Interviewer: What surface does this nanobody cover on its target, a NifU N-terminal domain-containing FeS cluster assembly protein from the Patescibacteria group?

The target is: MADVDKWVYSNIVKDHFMHPRGFLVGAPKEGEFDAEGEVGSPACGDIIRIWIKVDKATDRIKDIKWQTWGCATAIASASAFVEMIMKNGDMKIDEALKITPTEIAEYLGGLPSRKFHCSILADKAFKKAAENYRANQ

The starting binder is: EVQLVESGGGLVQAGGSLRLSCAASGFTSDDYASGWYRQAPGKQRVVVASILPNGGTAYANSVKGRFTISRDNAKNTVYLQMNSLKPEDTAVYYCARTEFHVYILTGSWGQGTQVTVSS

Predicted complex (target, then binder):
Amino acid sequence: MADVDKWVYSNIVKDHFMHPRGFLVGAPKEGEFDAEGEVGSPACGDIIRIWIKVDKATDRIKDIKWQTWGCATAIASASAFVEMIMKNGDMKIDEALKITPTEIAEYLGGLPSRKFHCSILADKAFKKAAENYRANQ
Amino acid sequence: EVQLVESGGGLVQAGGSLRLSCAASGFTSDDYASGWYRQAPGKQRVVVASILPNGGTAYANSVKGRFTISRDNAKNTVYLQMNSLKPEDTAVYYCARTEFHVYILTGSWGQGTQVTVSS
């Protein structure tokens, strides 16, 4: 078993796994996004890539998409992260950078704490995308 | 433990077809996501086709209309039908699968299969 877990996952986790928000199909088109960030390793089977589109004048996130082939928890946490950013309208980069793995887990109705570092990767990939965006401005 | 066994890769002429298979073994659930990645030398690994737990499918723009992902849950197998192959489809193709089963979440990768399209 690559991932063994005794935790009874919430229906929120199941919903985000079954209907992931922000999943990008295929490669992004040229110019579609302003920056990309990636974390993880193919050897671990947990890799996530995030693309962001930013309104340069306001620093607000206009679009955010991701791809991952990690565990179901990695899919659900990436989906939750995107929903947290986009649900109430555009969020500024600095606001999105404050979202923590604990907050993502709470948004999902709870996750085992030992799964945080292997399952919650979207915030880290977003941080790299934000760094790359700002390095190019 | 879920294991993925890939088959169907090989050398093919441009315009030809191949069908890749990704057979899963072990106890599995119909509640899974699966997909095919490819990686050409010196390039990033990208998702080519995916099938979501609800059965919905998605494709990279470069393969839309040419490639079809499908599954046969009775055989625990996911397929990639590749038609009208082009030299730019040359890559190592990987399948991946992530399952949600009661208390257990599993993710697994295949070993990869080489597809080479000659002009």

Designer: It covers target helices bearing F17, M18 and A72, a strand bearing W69, and a loop bearing Y9. Numbering is sequential along each chain, with no antibody scheme. All structures and outcomes here are computed rather than measured.

Interviewer: In the binder's CDR3, Y103 only grazes target D5 and Y9. Does Y103N enhance affinity over the start?

Designer: Yes, predicted affinity rises, and Y103N is kept. The pose shifts, and N103 hydrogen-bonds to target N11 and the backbone of Y9. A smaller side chain may let the two backbones meet.

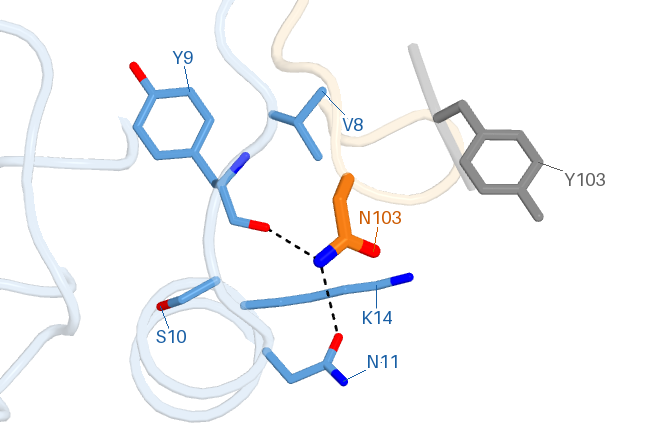
Y103N beside target Y9 and N11, with the old binder laid onto the new pose, the old side chain gray, the new orange and target residues blue. Dashes in these pictures mark polar contacts in a single prediction; the discussion ignores those that don't recur across predictions.

Interviewer: Binder P53 rests on target F17 and M18, and binder F100 on target Y9, K14 and F17. How would P53V with F100M change the interaction?

Designer: It would weaken it, by prediction. V53 keeps both contacts, but M100 loses target Y9. The missing aromatic ring may matter, though neither substitution is isolated.

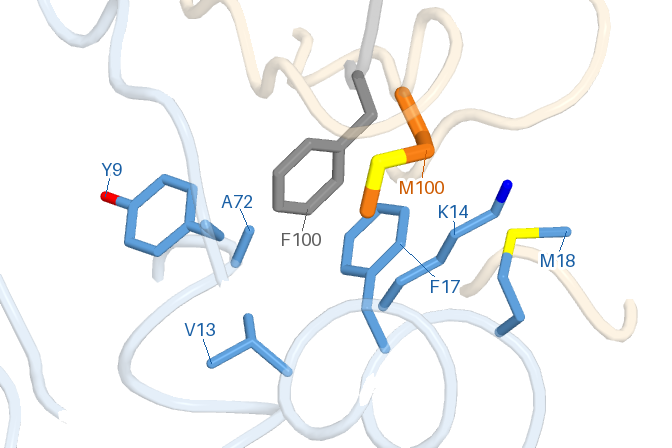
F100M near target Y9, K14 and F17.

Interviewer: In CDR2, A58 touches target F23, Q67 and W69, and its backbone hydrogen-bonds to W69. Does A58I impair binding?

Designer: Yes, predicted binding is impaired. I58 keeps those neighbours but loses the hydrogen bond, and binder S50 loses its bond to target T68. The bulk probably pushes CDR2 off the strand.

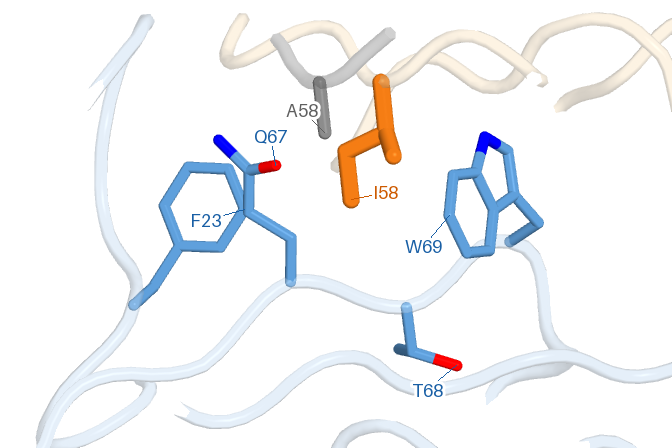
A58I beside target F23, Q67 and W69.

Interviewer: Binder I104 brushes target D5, W7 and V8. Does I104V improve affinity over the best design so far?

Designer: No, predicted affinity is comparable, so I104 stays. Valine makes the same faint contacts, suggesting the extra carbon contributes little.

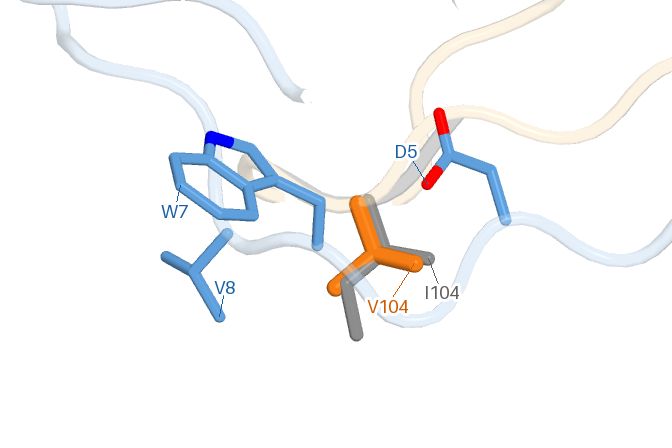
I104V near target D5, W7 and V8.

Interviewer: What would P53F do, where the binder's proline meets target F17 and M18?

Designer: It would greatly weaken predicted binding. No reliable pose emerges, so I can only suspect that the ring is too large or that CDR2 needs proline's rigidity.

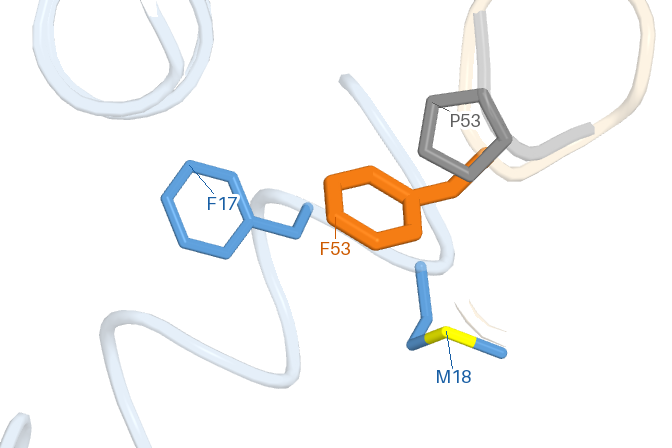
P53F with target F17 and M18.

Interviewer: Binder N54 lies against target P20, while binder R97 hardly reaches target A2. Do N54D and R97L together impair binding?

Designer: Yes, severely, in the prediction. There is no dependable pose to interpret. Both make the binder more negative, but either could be responsible.

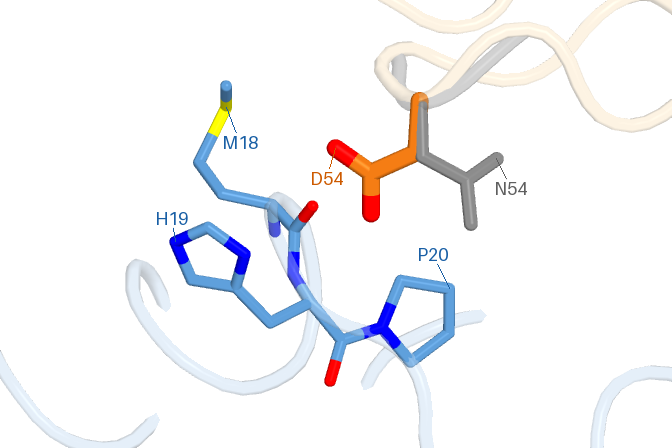
N54D near target M18, H19 and P20, with the variant laid onto the earlier pose.

Interviewer: In CDR3, T98 contacts target A72. Does T98R enhance affinity?

Designer: No, computed affinity is diminished. R98 only skims target F17, and binder A58 loses its bond to target W69. A long, charged side chain seems ill suited to this largely nonpolar patch.

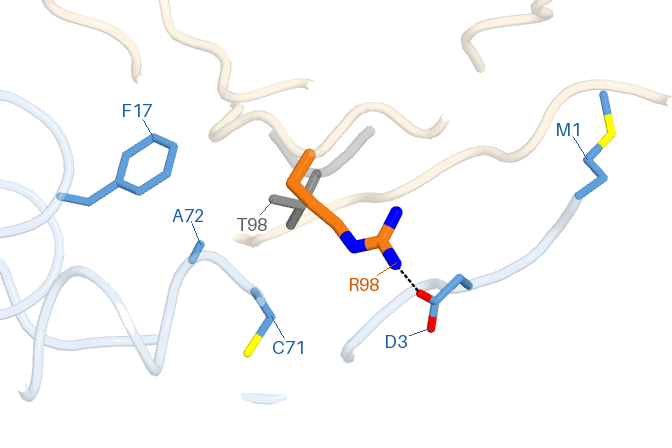
T98R near target F17, C71 and A72.

Interviewer: Binder L52 nestles among target P20, F23, W66 and I75. How would L52F change the interaction?

Designer: It is predicted to weaken it sharply, leaving no trustworthy pose. Perhaps this hydrophobic pocket fits leucine but cannot take a wider, rigid ring.

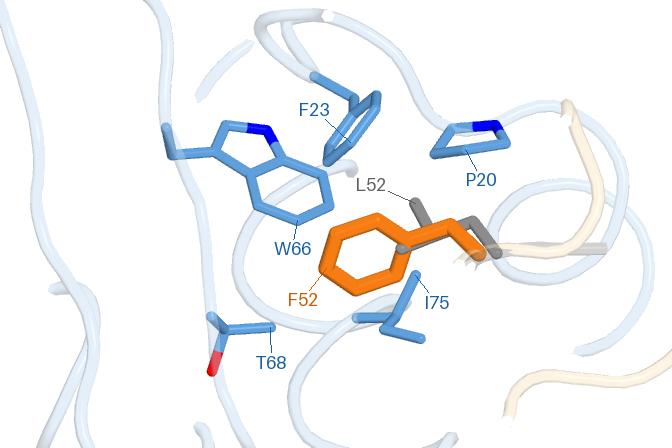
L52F with target P20, F23, W66 and I75.

Interviewer: Back at binder I104, with its light touch on target D5, W7 and V8, does I104T impair binding?

Designer: No, modelled binding is left intact, though the substitution is not adopted. T104 settles against target V8, so this position appears to tolerate some polarity.

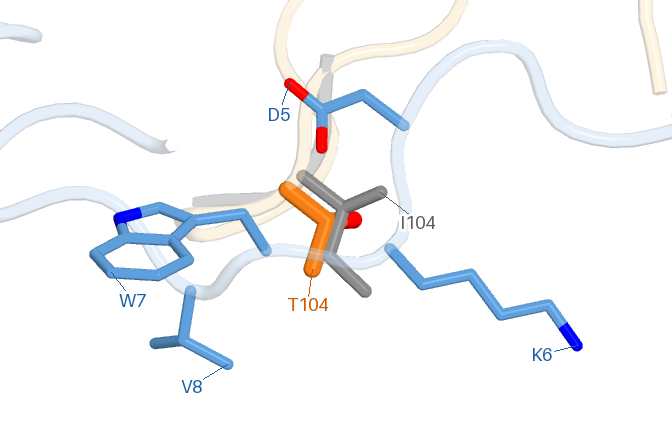
I104T near target D5, W7 and V8.

Interviewer: In CDR2, G56 scarcely meets target F23. Does G56V raise affinity?

Designer: No, predicted affinity falls. V56 gains packing against target F23 and V25, while binder G107 loses a backbone bond to target D3. The local contacts don't explain the decline, though branching so near the backbone might strain the loop.

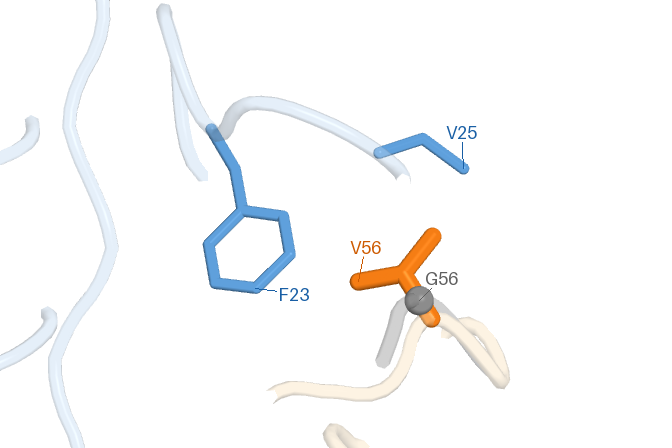
G56V beside target F23 and V25.

Interviewer: Binder S50 bonds to the backbone of target T68 and touches W69, while binder R97 grazes target A2. What would S50R with R97Y do?

Designer: The pair would weaken the modelled interaction. R50 bonds to the target backbone at W69 and G70, Y97 finds no steady partner, and binder A58 loses its hydrogen bond. Arginine may crowd the strand, but this trial cannot separate the two substitutions.

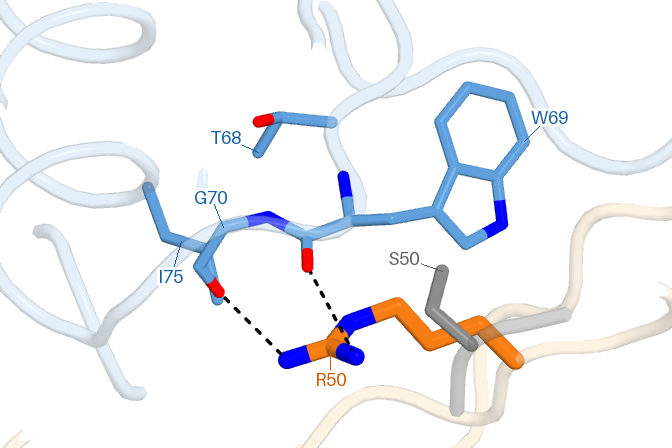
S50R beside target T68, W69 and G70.

Interviewer: Does G56Q, replacing the binder glycine at the edge of target F23, impair binding?

Designer: No, predicted binding holds steady, and G56 stays. Like valine, glutamine reaches target F23 and V25, so those contacts seem to buy little. It may be better tolerated because it does not branch near the backbone.

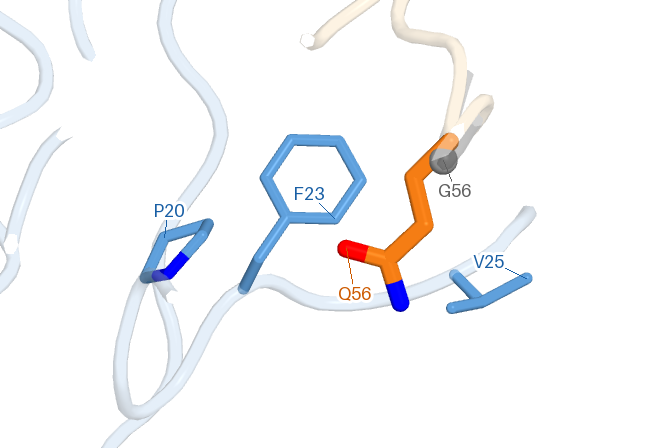
G56Q near target P20, F23 and V25.

Interviewer: Binder A58 still sits against target F23, Q67 and W69. Does A58Y enhance affinity?

Designer: No, expected affinity is lower. Y58 hydrogen-bonds to target R49 and lies along Q67, T68 and W69, but the backbone bond to W69 disappears. The new bond apparently cannot repay the lost close fit.

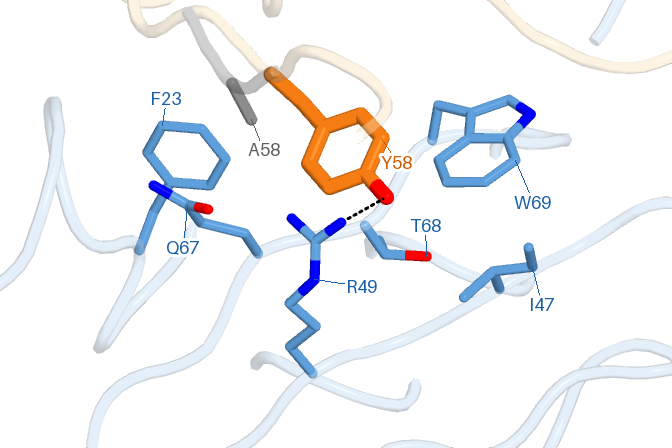
A58Y among target R49, Q67, T68 and W69.

Interviewer: Binder T98 touches target A72, and binder N103 bonds to target Y9 and N11. How would T98W with N103L change the interaction?

Designer: They would strengthen it, by prediction, and both are carried forward. W98 lies against target G70 and C71. L103 keeps the backbone pairing with target Y9 and contacts N11 and K14, while binder D31 gains a salt bridge to target K14. Added hydrophobic packing plausibly helps, though neither substitution can take the credit alone.

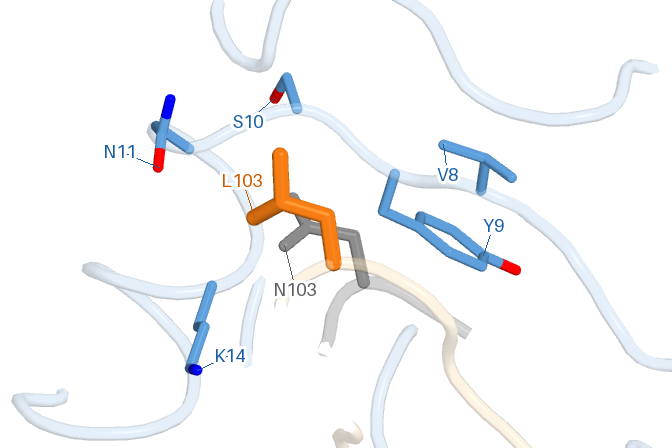
N103L beside target Y9, N11 and K14.

Interviewer: In this new background, binder A58 touches target Q67 and bonds to W69. Does A58I impair binding here?

Designer: Yes, predicted binding suffers again. I58 adds contacts with target F23 and T68, yet its backbone bond goes, as do hydrogen bonds from binder V47 and S50. That again suggests crowding.

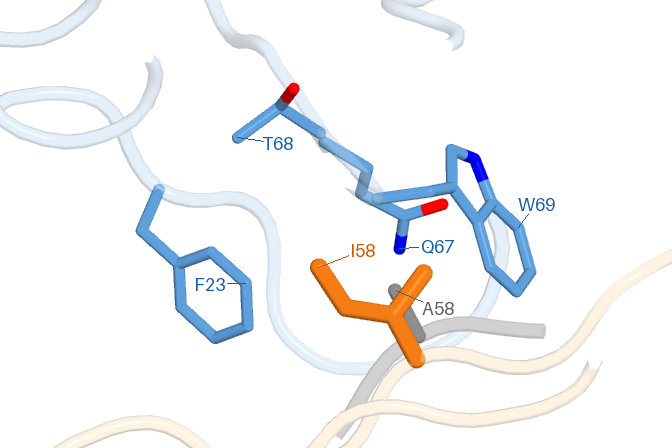
A58I with target F23, Q67, T68 and W69.

Interviewer: Binder T57 brushes target F23 and Q67, and binder W98 covers target G70 and C71. Does T57Y with W98K enhance affinity over the best design so far?

Designer: No, computed affinity drops steeply. The pose shifts, Y57 meets target V25, K98 retains only target C71, and the binder's framework loses hydrogen bonds to target G45 and D46. As with arginine, positive charge at 98 may be unwelcome, but T57Y could also contribute.

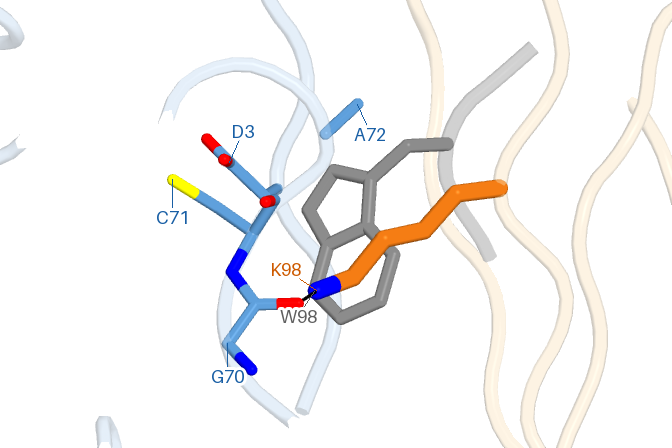
W98K near target G70, C71 and A72.

Interviewer: In CDR3, G107 now only skirts target D3, V4 and D5. How would G107E change the interaction?

Designer: It is predicted to strengthen it, and G107E is kept. E107 forms a salt bridge with target K115, which glycine cannot offer. That likely outweighs a lost backbone bond between binder L105 and target W7.

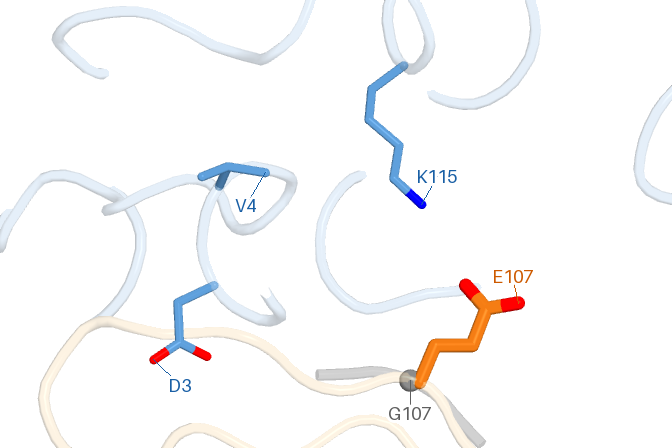
G107E with target D3, V4 and K115.

Interviewer: Binder A58 retains its contact with target Q67 and its bond to W69. Does A58L impair binding?

Designer: Yes, modelled binding is impaired. L58 also reaches target F23 and T68, but both its backbone and binder S50 lose their hydrogen bonds. Isoleucine, tyrosine and leucine all fare worse, which points to size as the problem.

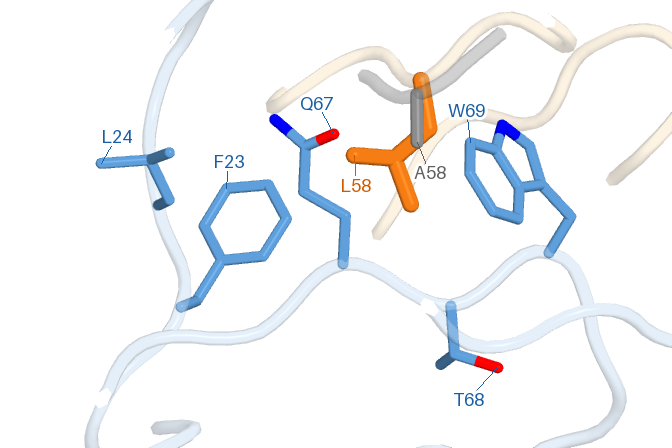
A58L beside target F23, Q67, T68 and W69.

Interviewer: Which design comes out best overall?

Designer: The one carrying T98W, Y103L and G107E relative to the start. It is predicted to bind far better, with moderate confidence in the modelled interface.

Its sequence is: EVQLVESGGGLVQAGGSLRLSCAASGFTSDDYASGWYRQAPGKQRVVVASILPNGGTAYANSVKGRFTISRDNAKNTVYLQMNSLKPEDTAVYYCARWEFHVLILTESWGQGTQVTVSS

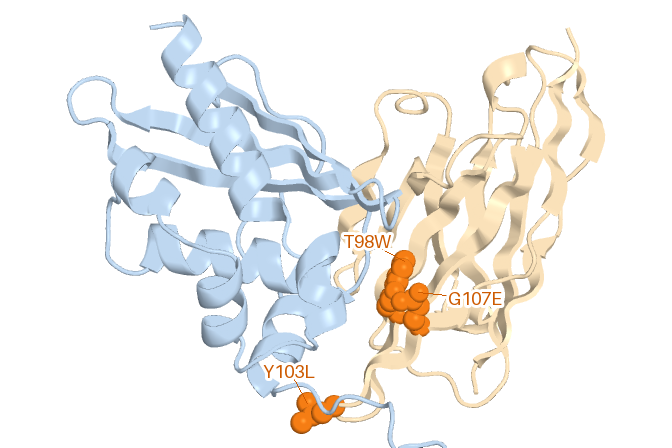
The final complex, with the target pale blue, the binder pale orange and side chains that differ from the start as orange spheres.

Interviewer: What does this target want from a binder?

Designer: The predictions favor a hydrophobic CDR3, with W98 over target G70 to A72, F100 against target Y9 and F17, and L103 pairing its backbone with target Y9. The gain from W98 and L103 is seen only as a pair. Acidic binder residues D31 and E107 meet target K14 and K115, respectively.

In CDR2 they favor a close fit: L52 in its hydrophobic pocket, P53 on target F17 and M18, and small S50 and A58 hydrogen-bonding to target T68 and W69. Binder position 104 tolerates valine or threonine. The predictions argue against aromatic rings at binder positions 52 and 53, valine at 56, bulk at 58 and positive charge at 98. Along the target's strand, they favor preserving the existing hydrogen bonds over adding side-chain contacts.